Improving a minibinder against a bacterial cyclase family protein

The target is a bacterial cyclase family protein, with this sequence: MEIYDITQELFSGRIFPGDMAPRYERVKETTKGDVCNLTVLHMCAHNGTHIDAPFHFIDGGKTVDQIDLRRVIGECTVVEHEGVLTSEDVQRIMLKGKERILLKGKTVVSFEAAQEFNHFGVLLVGNESQTVGPEDSAMQVHLELLSNEVVLLEGINLSNVPEGDYFLFAAPLNLGGADGAPCRAVLTRS

The starting binder has this sequence: SERLARFWKKFRRFMERYKNDADKLIEVYESMSAMLAEMTDEPPGEVEELRQKMKALFEKTYRAVQ

The predicted pose of the binder on its target:
Amino acid sequence: MEIYDITQELFSGRIFPGDMAPRYERVKETTKGDVCNLTVLHMCAHNGTHIDAPFHFIDGGKTVDQIDLRRVIGECTVVEHEGVLTSEDVQRIMLKGKERILLKGKTVVSFEAAQEFNHFGVLLVGNESQTVGPEDSAMQVHLELLSNEVVLLEGINLSNVPEGDYFLFAAPLNLGGADGAPCRAVLTRS
Amino acid sequence: SERLARFWKKFRRFMERYKNDADKLIEVYESMSAMLAEMTDEPPGEVEELRQKMKALFEKTYRAVQ
């Protein structure tokens, strides 16, 4: 069984401009005479490799603890694409792809591509950037996908992952009421 | 089989998506028919049943575009 860890290391990971940087405090240390090592984490729910829930952009939308785990665990397809993803690209991808699509490369999901993903009932879209849409219209892309309950898996690392089909495990932390959460994203292939 | 059921659902989504685009209907029908023919690990009877359902839906949808 091949296993690919597609998760950024959190404290060295990319940070979306304006978001709090992750940090930790080692509040107990065995080298200082404590009985254990203990760490307190300080982070934004959208640091590193993370899941966006509908609530991130939508009043009354599902929170991360309410996401159907069948959307984040299952068959997926890794597709390489550089630059703007168009409606035509999505048509091609969805024709052969599984229900969860991971975009390898510096991919920018256009609004038209988001609409097309929704037309085909995609369960999850993942990409390597800390956001999914164009810098000047990321909100519109998030709204389009999240209003259709598409799970957004952002900040993944696919550099060592060939194109093809895999089994995805990307369950977020069970943070009651939250707009997103970090996850340990893993792909397997027999 | 669950794989064939998901394939049928995908085919229906594509036929609906392109119901006003005859060229796209043909492209999708030919592509997905070829993909179905490659599913040699599925029961042949189920594959043939799905192939007939796809053909019927394609012909109905294509006729409506003409």

All structures and outcomes described here come from computation, and none has been measured.

Round 1. The change R13H, in the binder's first helix, leaves predicted binding about the same. Arginine rests against target F120, while histidine also reaches target H119 and hydrogen-bonds to target E116. Among other rearrangements, binder R17 loses its contacts with H119 and F120, which may cancel the gain. The starting design remains the running best.

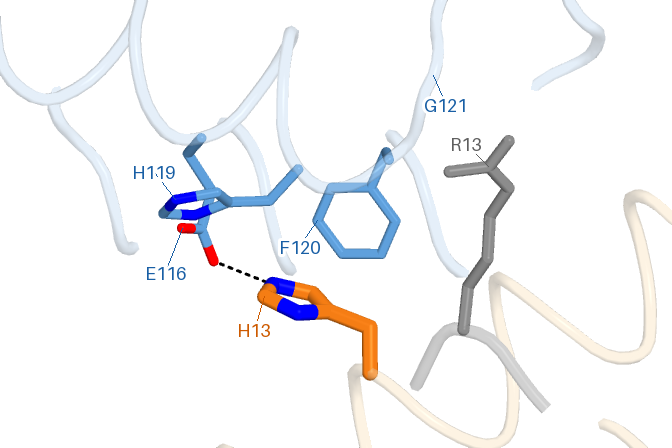
R13H beside target E116, H119 and F120, with the old side chain in gray, the new one in orange and the target's residues in blue. Each close-up shows one of several predicted models, with close polar atoms joined by dashes; the description keeps to bonds found in a majority of the models.

Round 2. F14V, also in the first helix, gives a poorer predicted binder and is dropped. The phenylalanine lies against a hydrophobic patch formed by target M94, L95 and F120. The variant cannot be placed reliably on the target, so its contacts are unknown, but valine is probably too small to cover that patch.

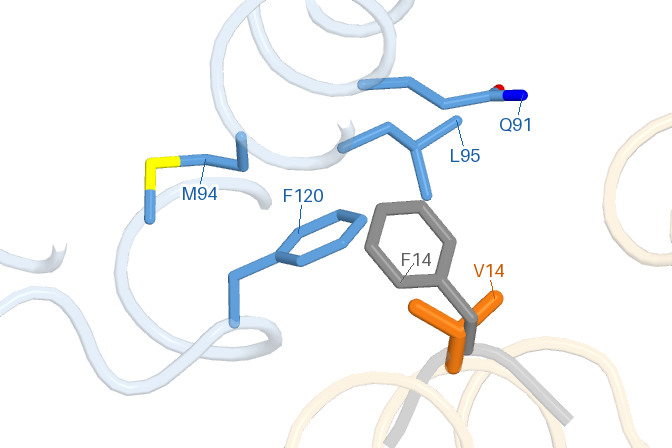
F14V with target Q91, M94, L95 and F120.

Round 3. K10Q/K24R alters the first and second helices and is expected to hurt greatly. In the running best, binder K10 hydrogen-bonds to the backbone of target M94, L95 and G97, and binder K24 to target Q91. The variant has no dependable binding pose. Losing the lysine's backbone bonds is a plausible cause, though the two changes cannot be judged separately. Neither is kept.

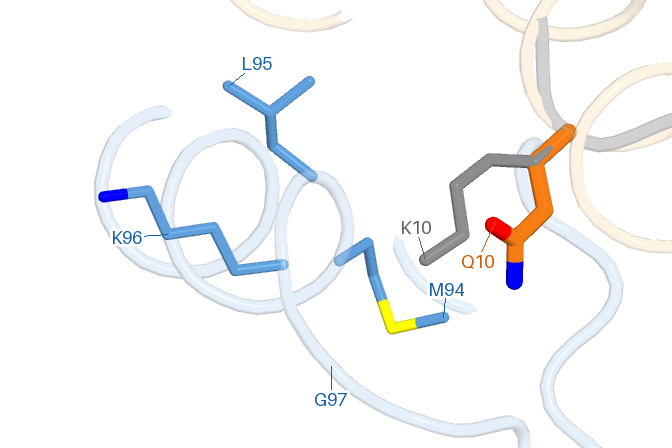
K10Q near target M94, L95 and G97, with the variant laid onto the earlier design's pose.

Round 4. With R17L, in the first helix, the design is a far better predicted binder. Arginine forms a salt bridge with target E116 and lies against target H119 and F120, whereas leucine sits against target Q91. The whole binder shifts: its R3 now pairs with target E75, and its R6 moves from E75 to target E99. There are apparent costs, as binder K10 loses its bond to the target L95 backbone and binder E2 nears the like-charged target D68. The benefit may therefore come from the new seating as a whole more than from the leucine's own contact. R17L is carried forward.

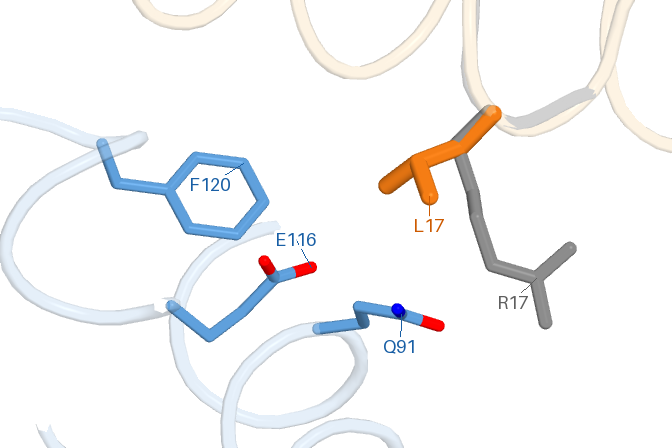
R17L with target Q91, E116 and F120, the old binder laid onto the new pose.

Round 5. R13K is expected to hurt. In the running best, binder R13 now makes a salt bridge with target E116, hydrogen-bonds to target H119, and lies against both H119 and target F120. Lysine preserves the salt bridge and the F120 contact but lets go of H119, suggesting that positive charge alone does not replace arginine's broad, flat end group. The change is set aside.

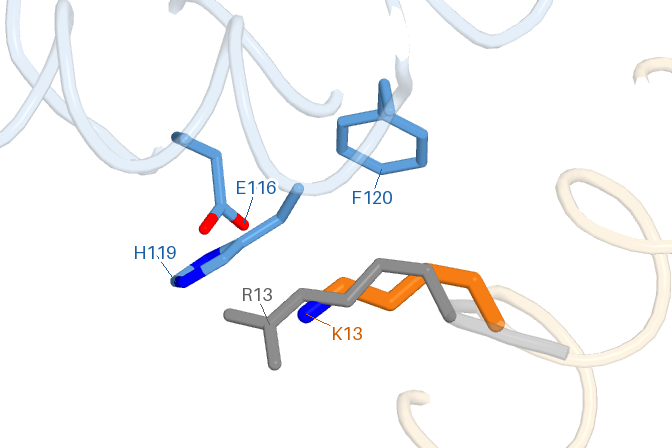
R13K next to target E116, H119 and F120.

Round 6. The first-helix pair K10Q/L17T makes a far poorer predicted binder and is not kept. Binder K10 had bonded to the backbone of target M94 and G97 while lying along target M94, L95 and F120, and binder L17 had touched target Q91. No trustworthy pose emerges for the variant. K10Q is shared with round 3, which casts suspicion on it, but the smaller, more polar threonine could also contribute.

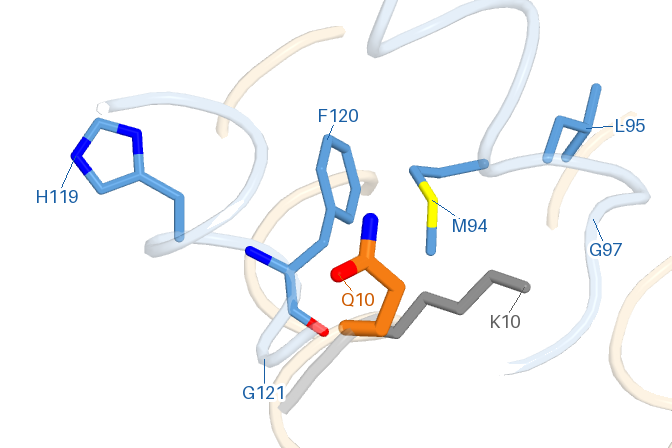
K10Q near target M94, L95, G97 and F120, with the variant laid onto the earlier design's pose.

Round 7. K10F/R13W puts two aromatic side chains on the first helix and is expected to hurt badly. The variant's placement is too uncertain to read contacts from. Chemically, phenylalanine cannot replace the lysine's hydrogen bonds to the target backbone, and tryptophan cannot replace the arginine's salt bridge with target E116. Either loss, or the added bulk, might be responsible. The running best is unchanged.

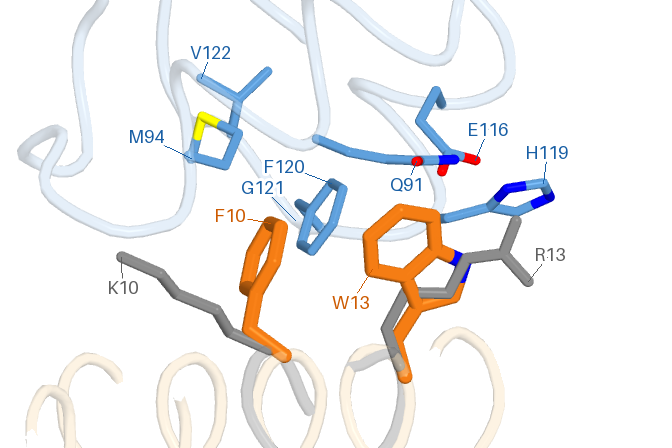
K10F/R13W near target M94, E116, H119 and F120, with the variant laid onto the earlier design's pose.

Round 8. F14V, now in the design carrying L17, yields a poorer predicted binder. Phenylalanine spans target Q91, M94, L95 and F120, while valine reaches only L95 and F120. Binder L17 gains a contact with F120, but binder K10 stops packing against M94 and binder R13 loses its hydrogen bond to target H119. As in round 2, the patch seems to need the large ring, so F14 stays.

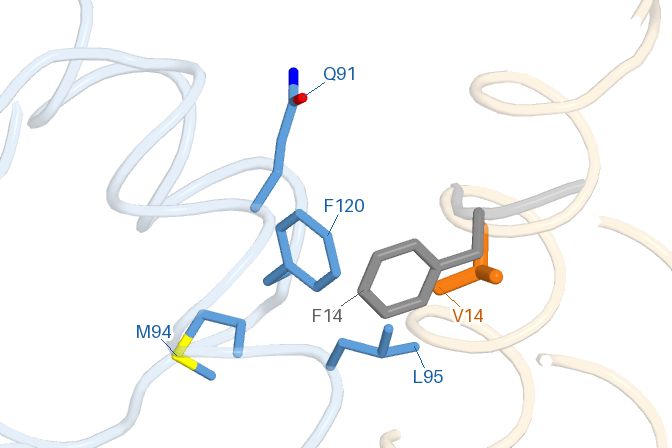
F14V among target Q91, M94, L95 and F120.

Round 9. K53E reverses a charge on the third helix and makes no appreciable difference to predicted binding. Neither lysine nor glutamate has a lasting contact with the target, which probably explains why so large a chemical change matters so little. It is not carried forward.

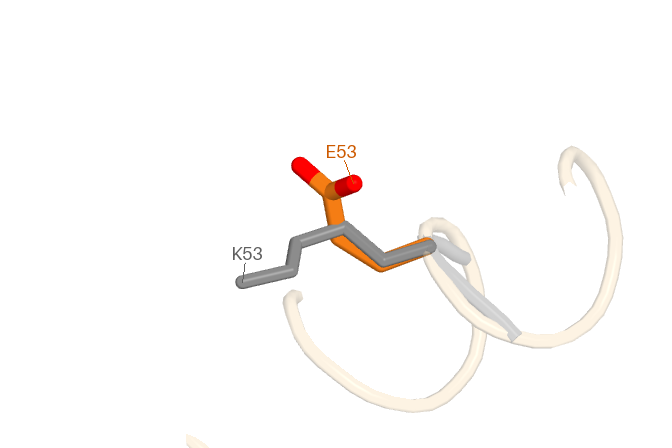
K53E, with no target residue close enough to be drawn.

Round 10. R3A, near the start of the first helix, is expected to hurt. The arginine forms a salt bridge with E75 on a target strand, whereas alanine only grazes target E99. With no other contact changing, the lost charge pair is the likely cause, and binder R3 is retained.

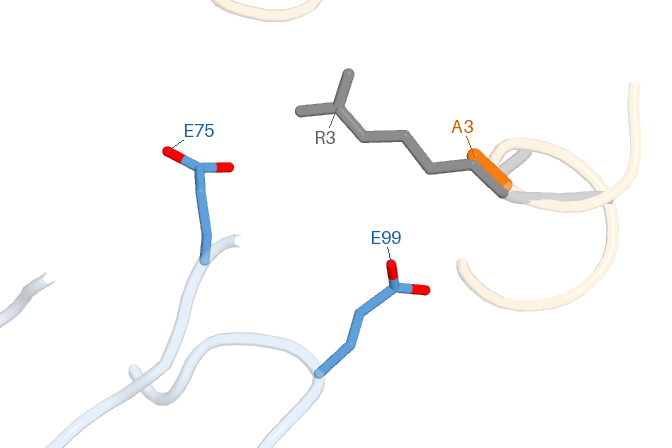
R3A with target E75 and E99.

Round 11. R13H, this time alongside binder L17, produces a better predicted binder. Histidine gives up arginine's salt bridge with target E116 and its hydrogen bond to target H119. It instead hydrogen-bonds to E116 and fits against target E116, H119 and F120 together, so a compact polar ring appears to suit this spot. The same change was neutral in round 1, when binder R17 was engaging these target residues, which shows that a change's value can depend on its neighbors. The running best now carries R13H/R17L.

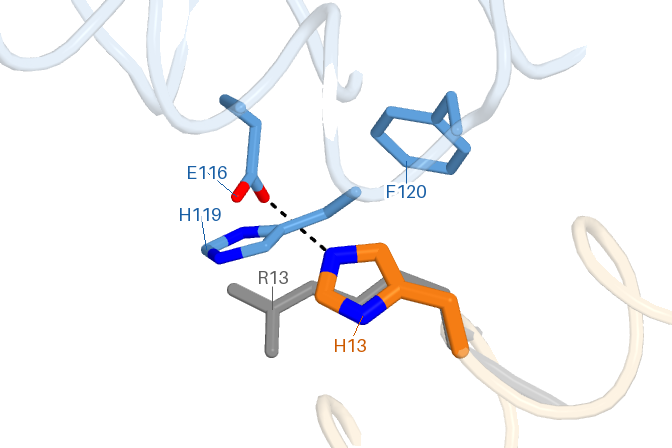
R13H against target E116, H119 and F120.

Round 12. H13Y is expected neither to help nor to hurt. Tyrosine keeps the packing against target E116, H119 and F120 and the hydrogen bond to E116, and adds a bond to H119 that brings no evident gain. Either polar ring seems able to do the job, and binder H13 stays.

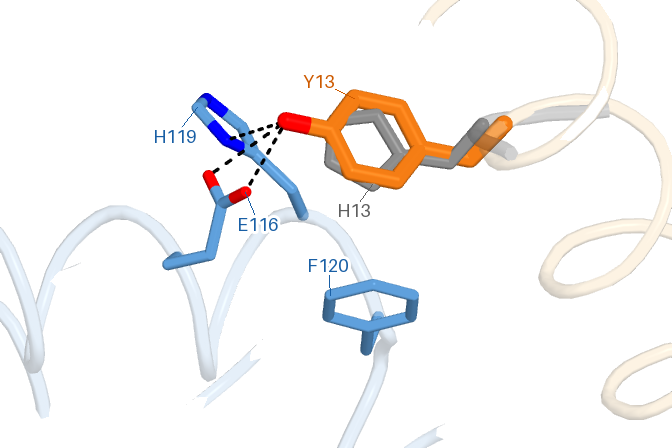
H13Y beside target E116, H119 and F120.

Round 13. A5K/M35Q, in the first and second helices respectively, is expected to help. Binder position 5 makes no persistent target contact as either residue. At binder position 35, methionine's packing against target K96 gives way to a hydrogen bond from glutamine to the backbone of target L95, while binder R6 loses its packing against target E99. The new bond is an appealing explanation, but neither change is tested alone. Both join the running best.

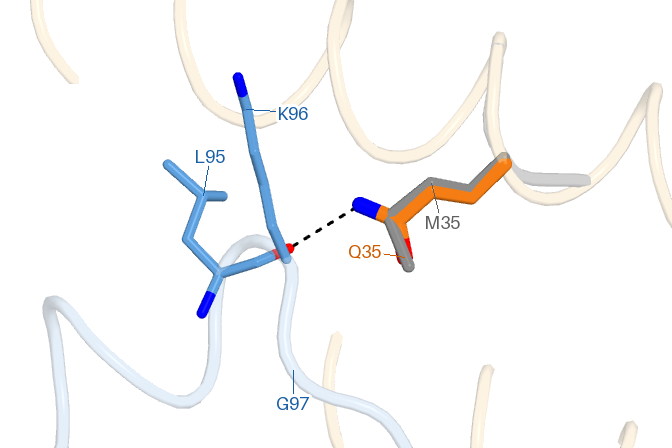
M35Q with target L95, K96 and G97.

Round 14. After K9M, in the first helix, predicted binding is essentially unchanged. Lysine only brushes target N118, H119 and G121, and methionine is just as loosely associated with target H119, F120 and G121. This position on the rim seems to contribute little either way, and the change is left out.

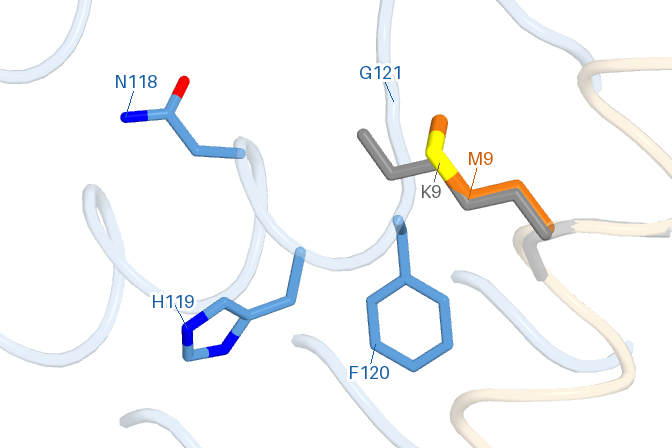
K9M near target N118, H119, F120 and G121.

Round 15. The Q35W variant is a poorer predicted binder. Tryptophan lies against target K96 and K98 but lacks glutamine's hydrogen bond to the target L95 backbone, and binder K10 and S31 both lose their packing against L95. The bulky ring may unsettle the fit around that leucine by more than its own contacts repay. Binder Q35 is retained.

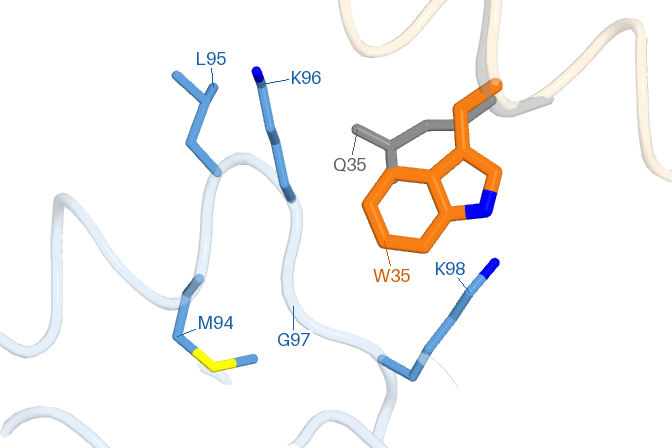
Q35W beside target L95, K96 and K98.

Round 16. H13L is expected to hurt severely. Leucine touches only target F120, abandoning histidine's hydrogen bond to target E116 and its packing against E116 and target H119. The second helix is affected too, as binder E27 and S31 lose contact with target L95 while binder M32 gains it. A purely hydrophobic side chain seems a poor match for this partly polar site, so H13 remains.

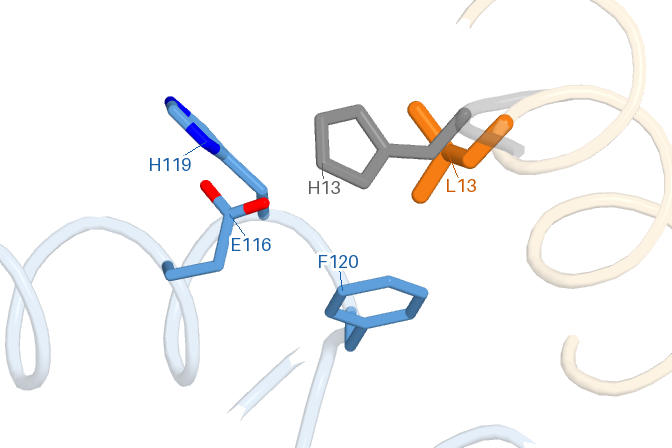
H13L with target E116, H119 and F120.

Round 17. W8Y, in the first helix, gives a predicted binder about as good as the running best. Neither ring holds a steady contact with the target, and although binder R6 regains packing against target E99, no clear benefit follows. The change is not adopted.

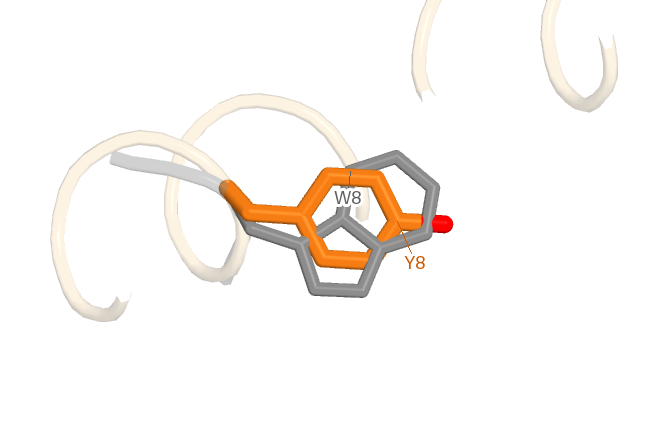
W8Y, with no target residue near enough to appear.

The best design overall carries A5K/R13H/R17L/M35Q. It is a far better predicted binder than the start, and its interface is modelled with confidence.

Its sequence is: SERLKRFWKKFRHFMELYKNDADKLIEVYESMSAQLAEMTDEPPGEVEELRQKMKALFEKTYRAVQ

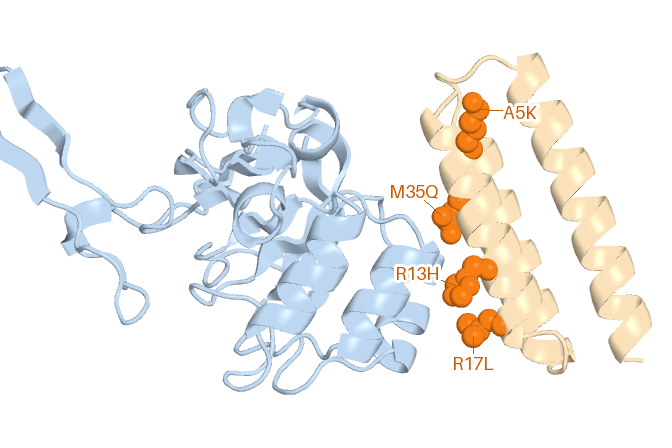
The whole final complex, with the target in pale blue, the binder in pale orange and the side chains that differ from the start as orange spheres.

Against this target, the predictions favor a binder whose first helix covers the hydrophobic patch of target M94, L95 and F120. Binder position 14 does better with phenylalanine's large ring than with valine. Lysine appears to suit binder position 10, laying its hydrocarbon stem across the patch and offering its amino group to the target backbone. Every variant lacking it fares far worse, though each also carries a second change. At binder position 13, the predictions prefer a polar ring, histidine or tyrosine, that hydrogen-bonds to target E116 while resting against target H119 and F120. At binder position 17, leucine next to target Q91 is strongly favored over arginine.

Around this center, the favored design pairs binder R3 and R6 with the acidic target residues E75 and E99, respectively. On the binder's second helix, E27, V28 and S31 gather around target L95, and Q35 hydrogen-bonds to that residue's backbone, although the gain from Q35 is seen only together with A5K.

The predictions argue against shrinking binder F14, stripping away the R3 side chain, placing leucine or lysine at position 13, or putting tryptophan at position 35, and they suggest leaving K10 alone. The changes tried at binder positions 8, 9 and 53, which have little or no contact with the target, are expected to make little difference.